# Fitting a minibinder to a DUF503 protein

An arginine stands out from one helix of the target, a DUF503 domain-containing protein from an Armatimonadota bacterium. Aspartates follow it along the helix, and a strand runs alongside. An 82-residue minibinder is modelled against this surface. All structures and binding outcomes here are computational estimates, and none has been measured.

The target sequence is: MRPLPGRLLSRPVATVGVLELTFRLEGCRSLKAKRQVLRSLIDRLRHRYEVSVAELEHQDAWDLTTIGVAVISANATLVRRMLDDLVDYADGSTDAELIEVHTELFGAGD

The starting binder is: MERGLEELEELLEFFRAKPSAVTALEIFQSAAGHPEILADPRFERALDVVEARIDELSPVRARIVRRKLEEVRAERRRALAQ

Here is the predicted structure of the unmutated complex.
């Protein structure tokens, strides 16, 4: 590995991108029905993107879910592009209604 | 400040190329905790760019982004009053 001037004095910068997506599942009347919708969406996200995905809130509600997505990369531009694409994909790939989006990017070297 | 404004300009390029709720929210977040960026005229122009194209988003995403835009503009007004 070749040494780089100045970079021997600093650590590589990692960007962590987080999305929180809140969906309303109108007409959903059971946790079983909700889990089918949620499992399908989460599986599609995991298979399409290199991300960590999980339900964060509303586990006991039939008609509401908040899904968290996290990604890490040395390239903040790639994080932004992936998260942008993911929101559009998620919004268009389920009948559930997207009602809230929260996003944050964290840089370890900021 | 320089890094924050460079990031803002990059976010604007992404938004212009493909308007999205995530990029709009990131633009708003770029000034969070940074009164100097919040007050900068370049940030105001960025907010104007987002607002001008907000209706290209789905109705739900447009409402989410518009609500946050209003909050950010109010925060900017408070920062400028100081």
């Amino acid at each position: 590995m070749r040494p780089l001037p100045g970079r021997l004095l600093s650590r590589p910068v990692a960007t962590v991108g987080v999305l929180e997506l809140t969906f309303r599942l109108e007409g959903c009347r059971s946790l079983k029905a909700k889990r089918q919708v949620l499992r399908s969406l989460i599986d599609r996200l995991r298979h399409r993107y290199e991300v960590s995905v999980a339900e964060l809130e509303h586990q006991d509600a039939w008609d509401l879910t908040t899904i968290g997505v996290a990604v890490i990369s040395a390239n903040a531009t790639l994080v932004r592009r992936m998260l942008d694409d993911l929101v559009d994909y998620a919004d268009g790939s389920t009948d559930a209604e997207l009602i809230e989006v929260h996003t944050e990017l964290f840089g370890a070297g900021d | 400040m320089e890094r924050g404004l460079e990031e803002l300009e990059e976010l604007l390029e992404f938004f212009r190329a493909k308007p999205s709720a995530v990029t709009a929210l990131e633009i708003f977040q770029s000034a969070a905790g940074h009164p100097e960026i919040l007050a900068d005229p370049r940030f105001e122009r960025a907010l104007d760019v987002v607002e001008a194209r907000i209706d290209e988003l789905s109705p739900v995403r447009a409402r989410i982004v518009r609500r946050k835009l209003e909050e950010v503009r109010a925060e900017r007004r408070r920062a400028l009053a100081q």

The binder's first helix lies near the target's Arg80, its second spans the target's helix and strand, and its fifth reaches Asp88, Asp91 and the strand around Ile99. Each step makes substitutions in the running best, initially the starting binder, and is compared with it.

## Around Arg80 and the neighbouring strand

Does changing both leucine 11 to methionine and glutamate 26 to methionine leave predicted binding intact? Yes, it is about the same, and the running best stays. The binder's Leu11 rests against the target's Arg80. Glu26 forms a salt bridge with that arginine and touches Leu105, but also lies near the like charge of Asp84. Methionine would give up both attraction and repulsion while keeping a similar reach. The variant cannot be placed confidently, so that trade remains a guess.

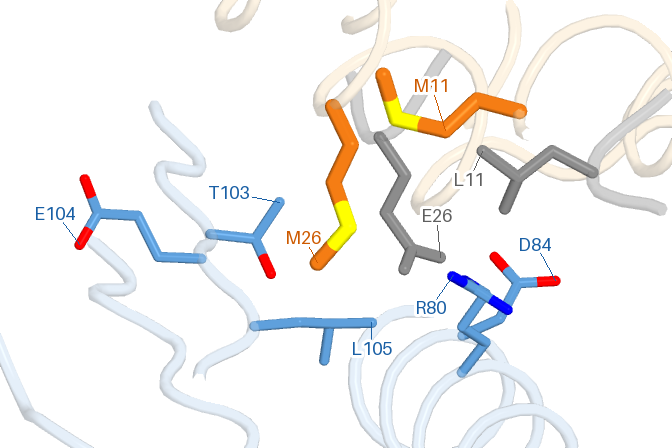
Leucine 11 to methionine and glutamate 26 to methionine near Arg80, Asp84 and Leu105, with old side chains gray, new ones orange and target residues blue. Each close-up shows one of several predicted models, with close polar atoms joined by dashes; a bond that most other predictions lack is treated as absent in the text.

If the isoleucine 64 to methionine variant were made, would it lose grip on the target? Yes, its grip is predicted to loosen, and it is set aside. Ile64, in the fifth helix, sits against the target's Ile99 and Glu100. The variant's pose is uncertain, but a compact, branched side chain may fit this strand better than a long, flexible one.

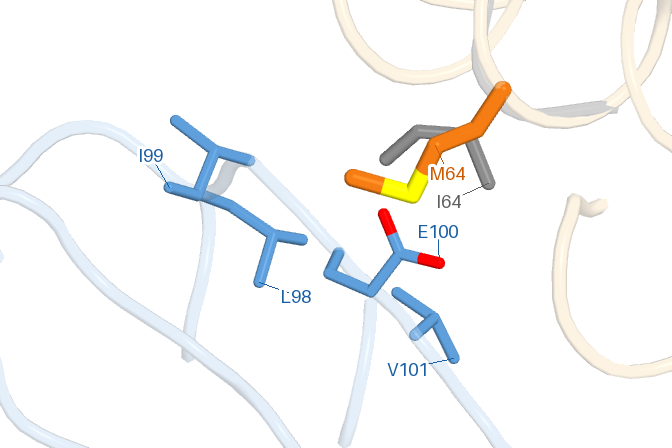
Isoleucine 64 to methionine near the target's Leu98, Ile99, Glu100 and Val101, with the variant laid onto the earlier pose.

Would you keep the glutamine 29 to lysine variant or drop it? Keep it; predicted binding improves, making it the running best. Gln29, in the second helix, only grazes the target's Glu104. Lysine forms a salt bridge there and hydrogen-bonds to the backbone of Thr103, plausibly because its long, positively tipped chain can reach both. Elsewhere, the binder's Ile64 gains contact with Val101 and its Arg67 bonds to the backbone of Ile99, while some packing against the target's helix is lost.

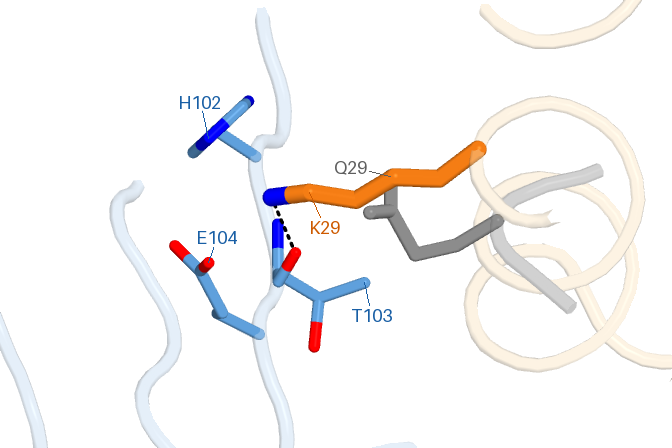
Glutamine 29 to lysine beside the target's His102, Thr103 and Glu104.

Does changing glutamate 26 to tyrosine leave binding intact? No, it is predicted to impair binding severely, and the glutamate stays. Glu26 pairs with the target's Arg80 and lies against Leu105; the variant has no reliable pose. Lost charge may not be the whole explanation, since methionine was tolerated in the earlier pair. The rigid ring may be too bulky for this space.

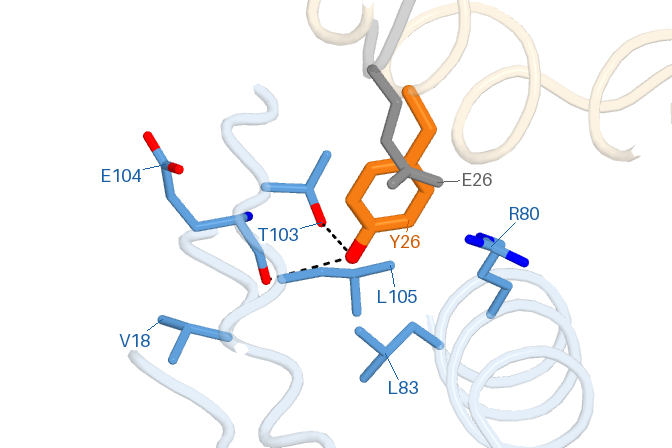
Glutamate 26 to tyrosine near the target's Arg80, Leu83, Thr103 and Leu105.

Would the leucine 11 to arginine variant lose grip? No, its predicted grip stays about the same, and the running best is unchanged. Leu11 now only brushes the target's Arg80, and arginine brings a like charge close to it. The lack of a clear penalty suggests a peripheral position, where a flexible side chain can turn toward water.

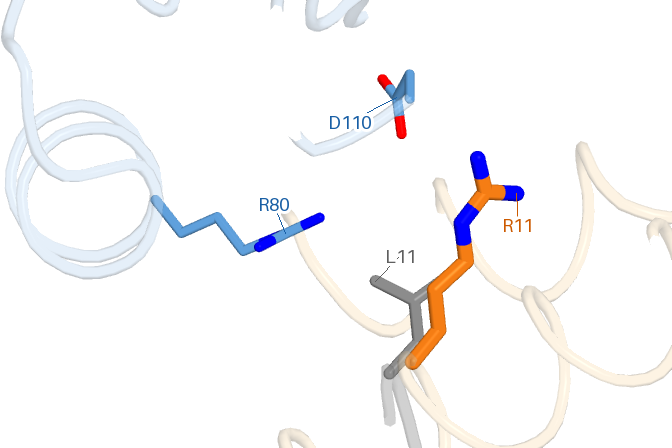
Leucine 11 to arginine near the target's Arg80 and Asp110.

Would you keep or drop a variant with valine 60 to tyrosine and isoleucine 64 to methionine? Drop it; predicted binding suffers greatly. In the fifth helix, Val60 lightly touches the target's Asp91 and Leu98, while Ile64 nestles against Leu98 and Val101. No dependable pose emerges. Methionine 64 was already unfavourable in the starting binder, and tyrosine may add crowding, but their shares cannot be separated here.

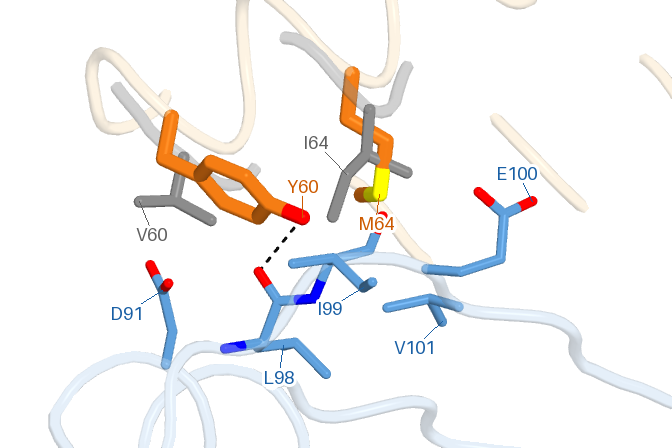
Valine 60 to tyrosine and isoleucine 64 to methionine near the target's Asp91, Leu98 and Val101.

Does changing leucine 25 to glutamate leave binding intact? No, the prediction is weaker binding, so leucine is retained. Leu25, in the second helix, covers the target's Val101. The variant's placement is unclear, but a carboxylate against valine would probably shed water without finding a polar partner in return.

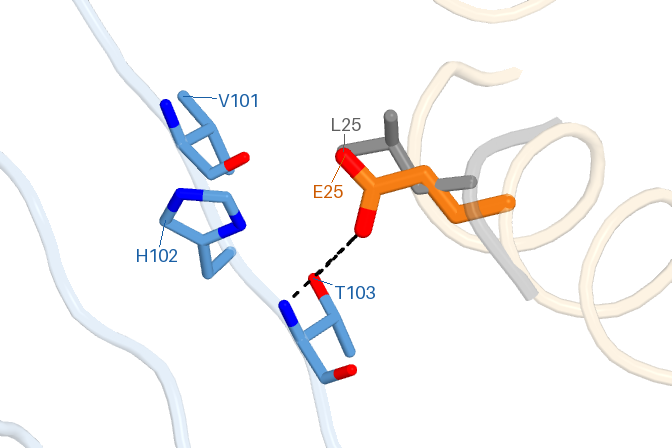
Leucine 25 to glutamate beside the target's Val101, His102 and Thr103.

If glutamate 26 to aspartate were made, would the binder lose grip? Yes, its predicted grip loosens sharply, and the substitution is discarded. Aspartate keeps the charge but is one carbon shorter, perhaps too short to meet the target's Arg80 while touching Leu105 as Glu26 does. There is no trustworthy pose to confirm this. Together, methionine, tyrosine and aspartate suggest that length and shape matter here, and that charge alone is not enough.

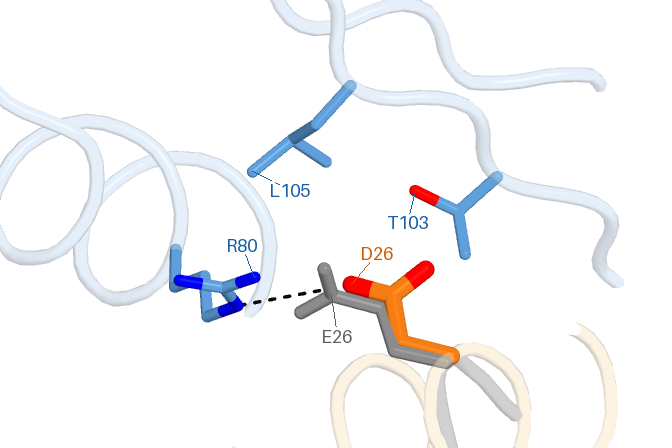
Glutamate 26 to aspartate near the target's Arg80, Thr103 and Leu105.

## Along the helix at Asp84

Would you keep or drop valine 22 to isoleucine together with arginine 61 to glutamine? Keep the pair; modelled binding improves, and this becomes the running best. Val22, early in the second helix, touches the target's Leu83, Asp84 and Thr103. Isoleucine trades Thr103 for Arg80 and preserves a backbone hydrogen bond to Asp84. In the fifth helix, Arg61 lies against the target's Val87 and forms a salt bridge with Asp88; glutamine stays against Asp88 through a hydrogen bond. The binder's Phe14 loses touch with Arg80, and its Lys29 with the Thr103 backbone. Fuller packing at position 22 could explain the gain, but neither substitution is tested alone.

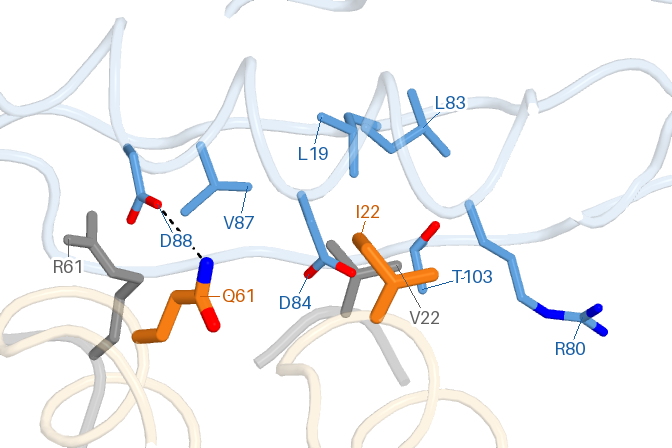
Valine 22 to isoleucine and arginine 61 to glutamine near the target's Arg80, Leu83, Asp84 and Asp88.

Does changing isoleucine 22 to histidine leave binding intact? No, computed binding is far worse, and isoleucine stays. Ile22 fits against the target's Arg80, Leu83 and Asp84. The variant cannot be positioned with confidence, though a flat, polar ring seems a poor match for space filled by a branched hydrocarbon.

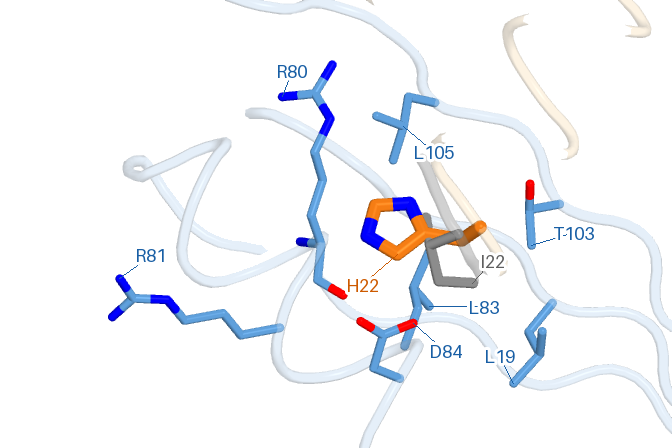
Isoleucine 22 to histidine among the target's Leu19, Arg80, Leu83 and Asp84.

Would the alanine 21 to isoleucine variant lose grip? No, its predicted grip tightens greatly, and it becomes the running best. Ala21, in the second helix, contributes only a backbone hydrogen bond to the target's Asp84. Isoleucine keeps that bond and reaches Val87 on the helix and Val101 on the strand, probably burying a hydrophobic patch that alanine leaves unfilled. The binder's Phe14 and Lys29 recover their lost contacts. Its Ser20 and Ile22 give up hydrogen bonds to Asp84, although Ser20 now rests against that residue.

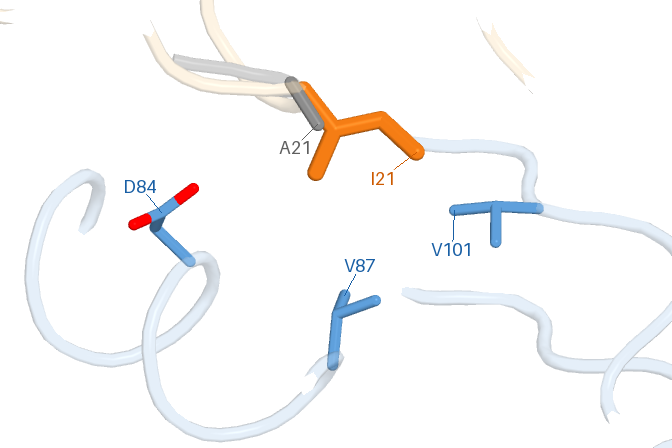
Alanine 21 to isoleucine beside the target's Asp84, Val87 and Val101.

Would you keep isoleucine 22 to proline or drop it? Drop it; predicted binding falls steeply. Proline still touches the target's Leu83 and Asp84 but exchanges Arg80 for Val87. The binder's Ile21 loses its backbone bond to Asp84, and its Val60 leaves Asp91. Proline's ring constrains the backbone and may disturb how this helix sits. New polar contacts, including a salt bridge from the binder's Lys18 to Asp85, evidently do not compensate.

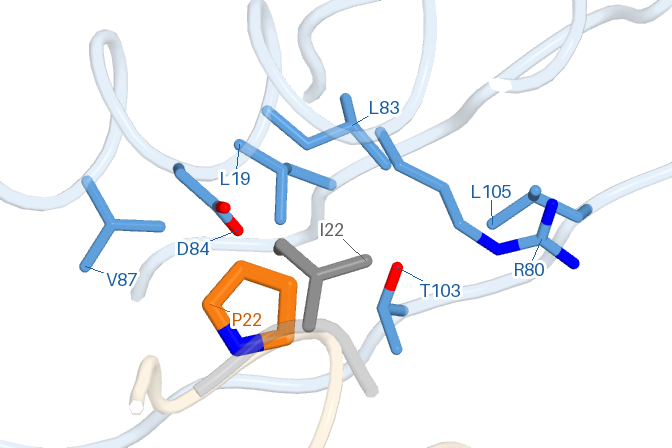
Isoleucine 22 to proline near the target's Arg80, Leu83, Asp84 and Val87.

Do threonine 23 to valine and glutamine 61 to glycine together leave binding intact? No, they impair it in the model, and neither is carried forward. At position 23, both side chains merely skim the target's Arg80. Gln61 by now hydrogen-bonds to the target's Asp84 and Asp88, whereas glycine makes no lasting contact and also tends to destabilize helices. The binder's Ile21 slips off Val101, and its Arg67 loses a salt bridge to Glu100, though its Arg63 gains one to Asp91. Glycine is the likelier cause, but the pairing leaves that unproven.

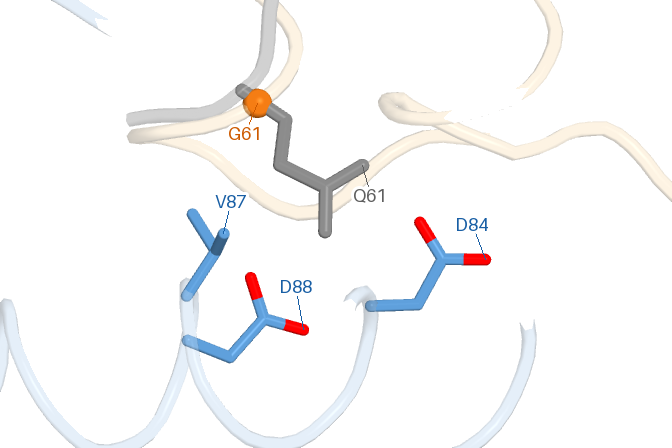
Glutamine 61 to glycine near the target's Asp84, Val87 and Asp88.

Would a variant with isoleucine 22 to glutamate and valine 60 to alanine lose grip? Yes, a much looser grip is predicted, and the running best stands. Position 22 leaves the target's Arg80, Leu83 and Asp84 for Val101, His102 and the Thr103 backbone. Position 60 moves from the target's Asp91 and Leu98 to Asp84, and the binder's Lys29 loses its salt bridge to Glu104. The whole binder appears to shift, possibly because glutamate is unwelcome beside Leu83 and Asp84, though the smaller alanine may contribute.

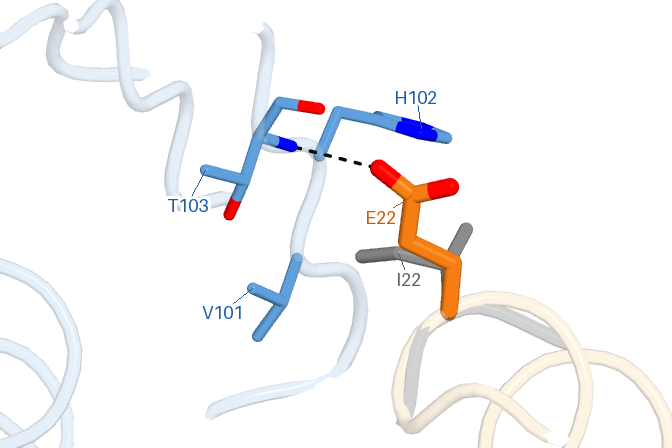
Isoleucine 22 to glutamate near the target's Val101, His102 and Thr103, with the old binder laid onto the new pose.

Would you keep or drop isoleucine 21 to alanine combined with arginine 63 to alanine? Drop them; expected binding is far worse. Ile21 engages the target's Asp84, Val87 and Val101, while Arg63, in the fifth helix, hydrogen-bonds to the backbone of Leu98. Neither alanine holds a steady contact, and the binder's Ile22 moves from Arg80 toward Val87. The loss agrees with the earlier gain from isoleucine 21 alone, but leaves the value of Arg63 unknown.

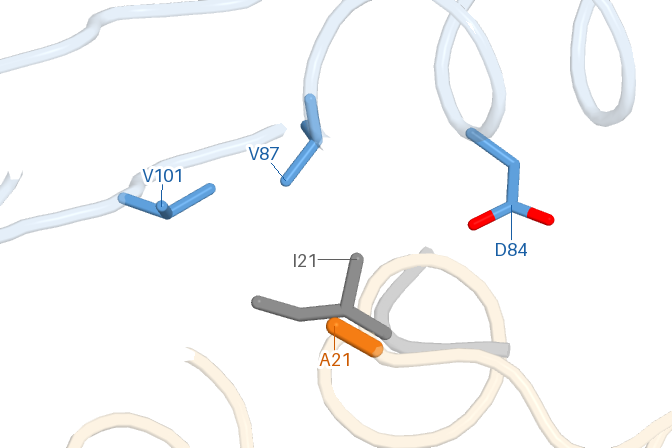
Isoleucine 21 to alanine beside the target's Asp84, Val87 and Val101.

## Beside Arg80 and Asp88

Does changing phenylalanine 14 to serine leave binding intact? Yes, predicted binding is essentially untouched, and the running best remains. Phe14, in the first helix, leans on the target's Arg80, while serine makes no consistent contact. The ring apparently adds little, despite its size.

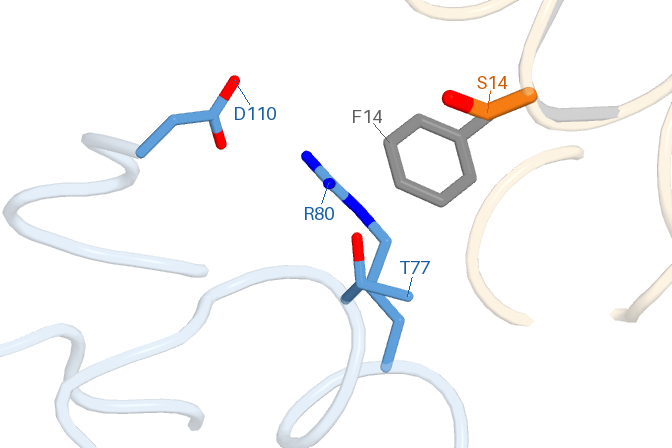
Phenylalanine 14 to serine near the target's Thr77, Arg80 and Asp110.

Would the glutamine 61 to lysine variant lose grip? No, its modelled grip is about the same, so glutamine stays. Lysine replaces hydrogen bonds to the target's Asp84 and Asp88 side chains with salt bridges, keeps the bond to the Asp84 backbone and adds contact with Val87. Exposed charges must give up water to pair, which may be why these contacts bring no clear gain.

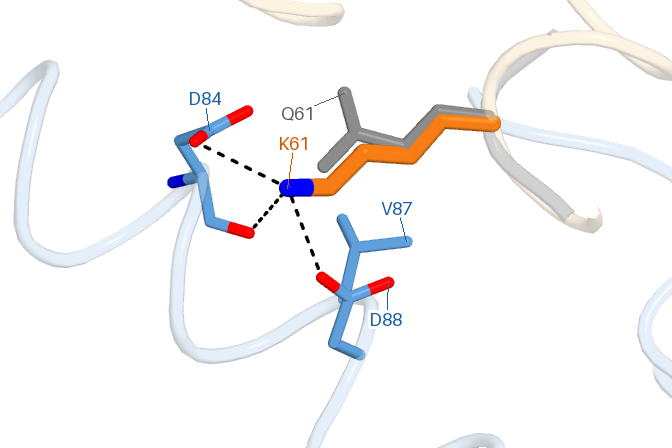
Glutamine 61 to lysine beside the target's Asp84, Val87 and Asp88.

Would you keep phenylalanine 14 to glutamine or drop it? Either way; predicted binding hardly shifts, and phenylalanine is retained. Glutamine exchanges the ring's packing against the target's Arg80 for a hydrogen bond to it. As with serine, the result suggests that this position is permissive.

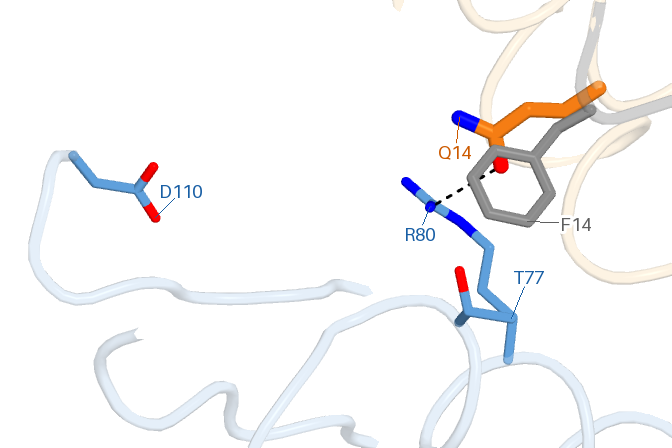
Phenylalanine 14 to glutamine near the target's Thr77, Arg80 and Asp110.

Does changing serine 20 to arginine leave binding intact? No, it weakens predicted binding and is not kept. Ser20, in the loop before the second helix, sits against the target's Asp84. Arginine stays there and adds a salt bridge to Asp88. However, the binder's Ile21 and Gln61 lose their bonds to the Asp84 backbone or side chain, respectively involving Ile21's own backbone and that of the aspartate, and its Ser58 switches from Asp88 to Asp91. The larger residue seems to disturb more than its salt bridge repays.

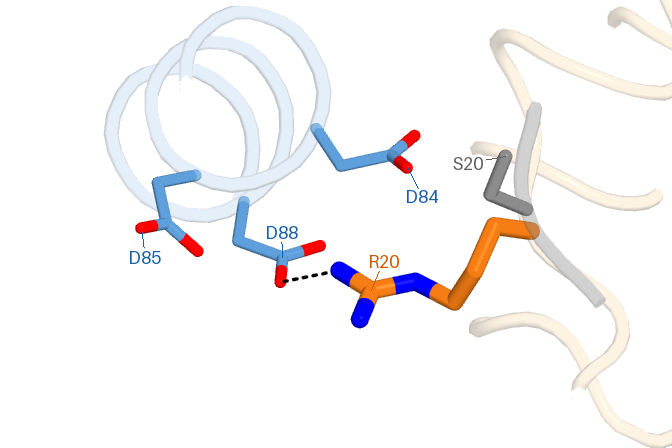
Serine 20 to arginine near the target's Asp84, Asp85 and Asp88.

## The whole interface

The best design overall carries alanine 21 to isoleucine, valine 22 to isoleucine, glutamine 29 to lysine and arginine 61 to glutamine. It is predicted to bind far better than the starting binder, with a confidently modelled interface.

Its sequence is: MERGLEELEELLEFFRAKPSIITALEIFKSAAGHPEILADPRFERALDVVEARIDELSPVQARIVRRKLEEVRAERRRALAQ

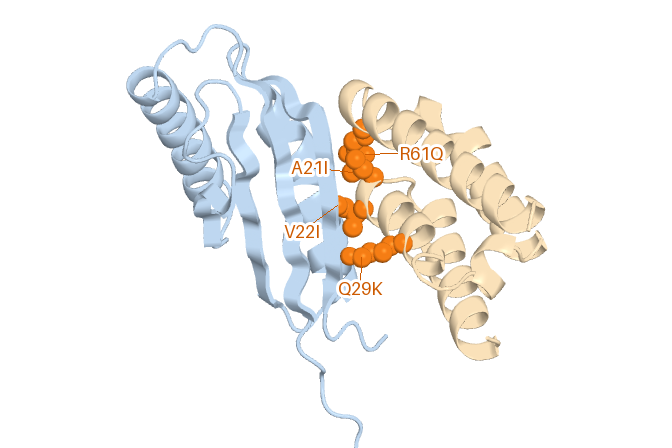
The final complex, with the target pale blue, the binder pale orange and side chains that differ from the start shown as orange spheres.

The predictions favor a hydrophobic centre spanning the target's helix and strand. Binder position 21 suits isoleucine, reaching Val87 and Val101, and position 22 suits a branched aliphatic side chain against Leu83. Leu25 and Ile64 extend that cover along the strand. Around this centre, they favor glutamate at 26 to reach the target's Arg80, lysine at 29 for Glu104, and glutamine or lysine at 61 for Asp84 and Asp88. Binder positions 11 and 14 appear tolerant.

They disfavor histidine or proline at 22, glutamate at 25, tyrosine or aspartate at 26, methionine at 64 and arginine at 20. Glutamate at 22, tyrosine or alanine at 60, and glycine at 61 are suspect, though seen only in pairs. On this acidic surface, an added salt bridge appears most useful when the hydrophobic centre and the hydrogen bonds around Asp84 stay in place.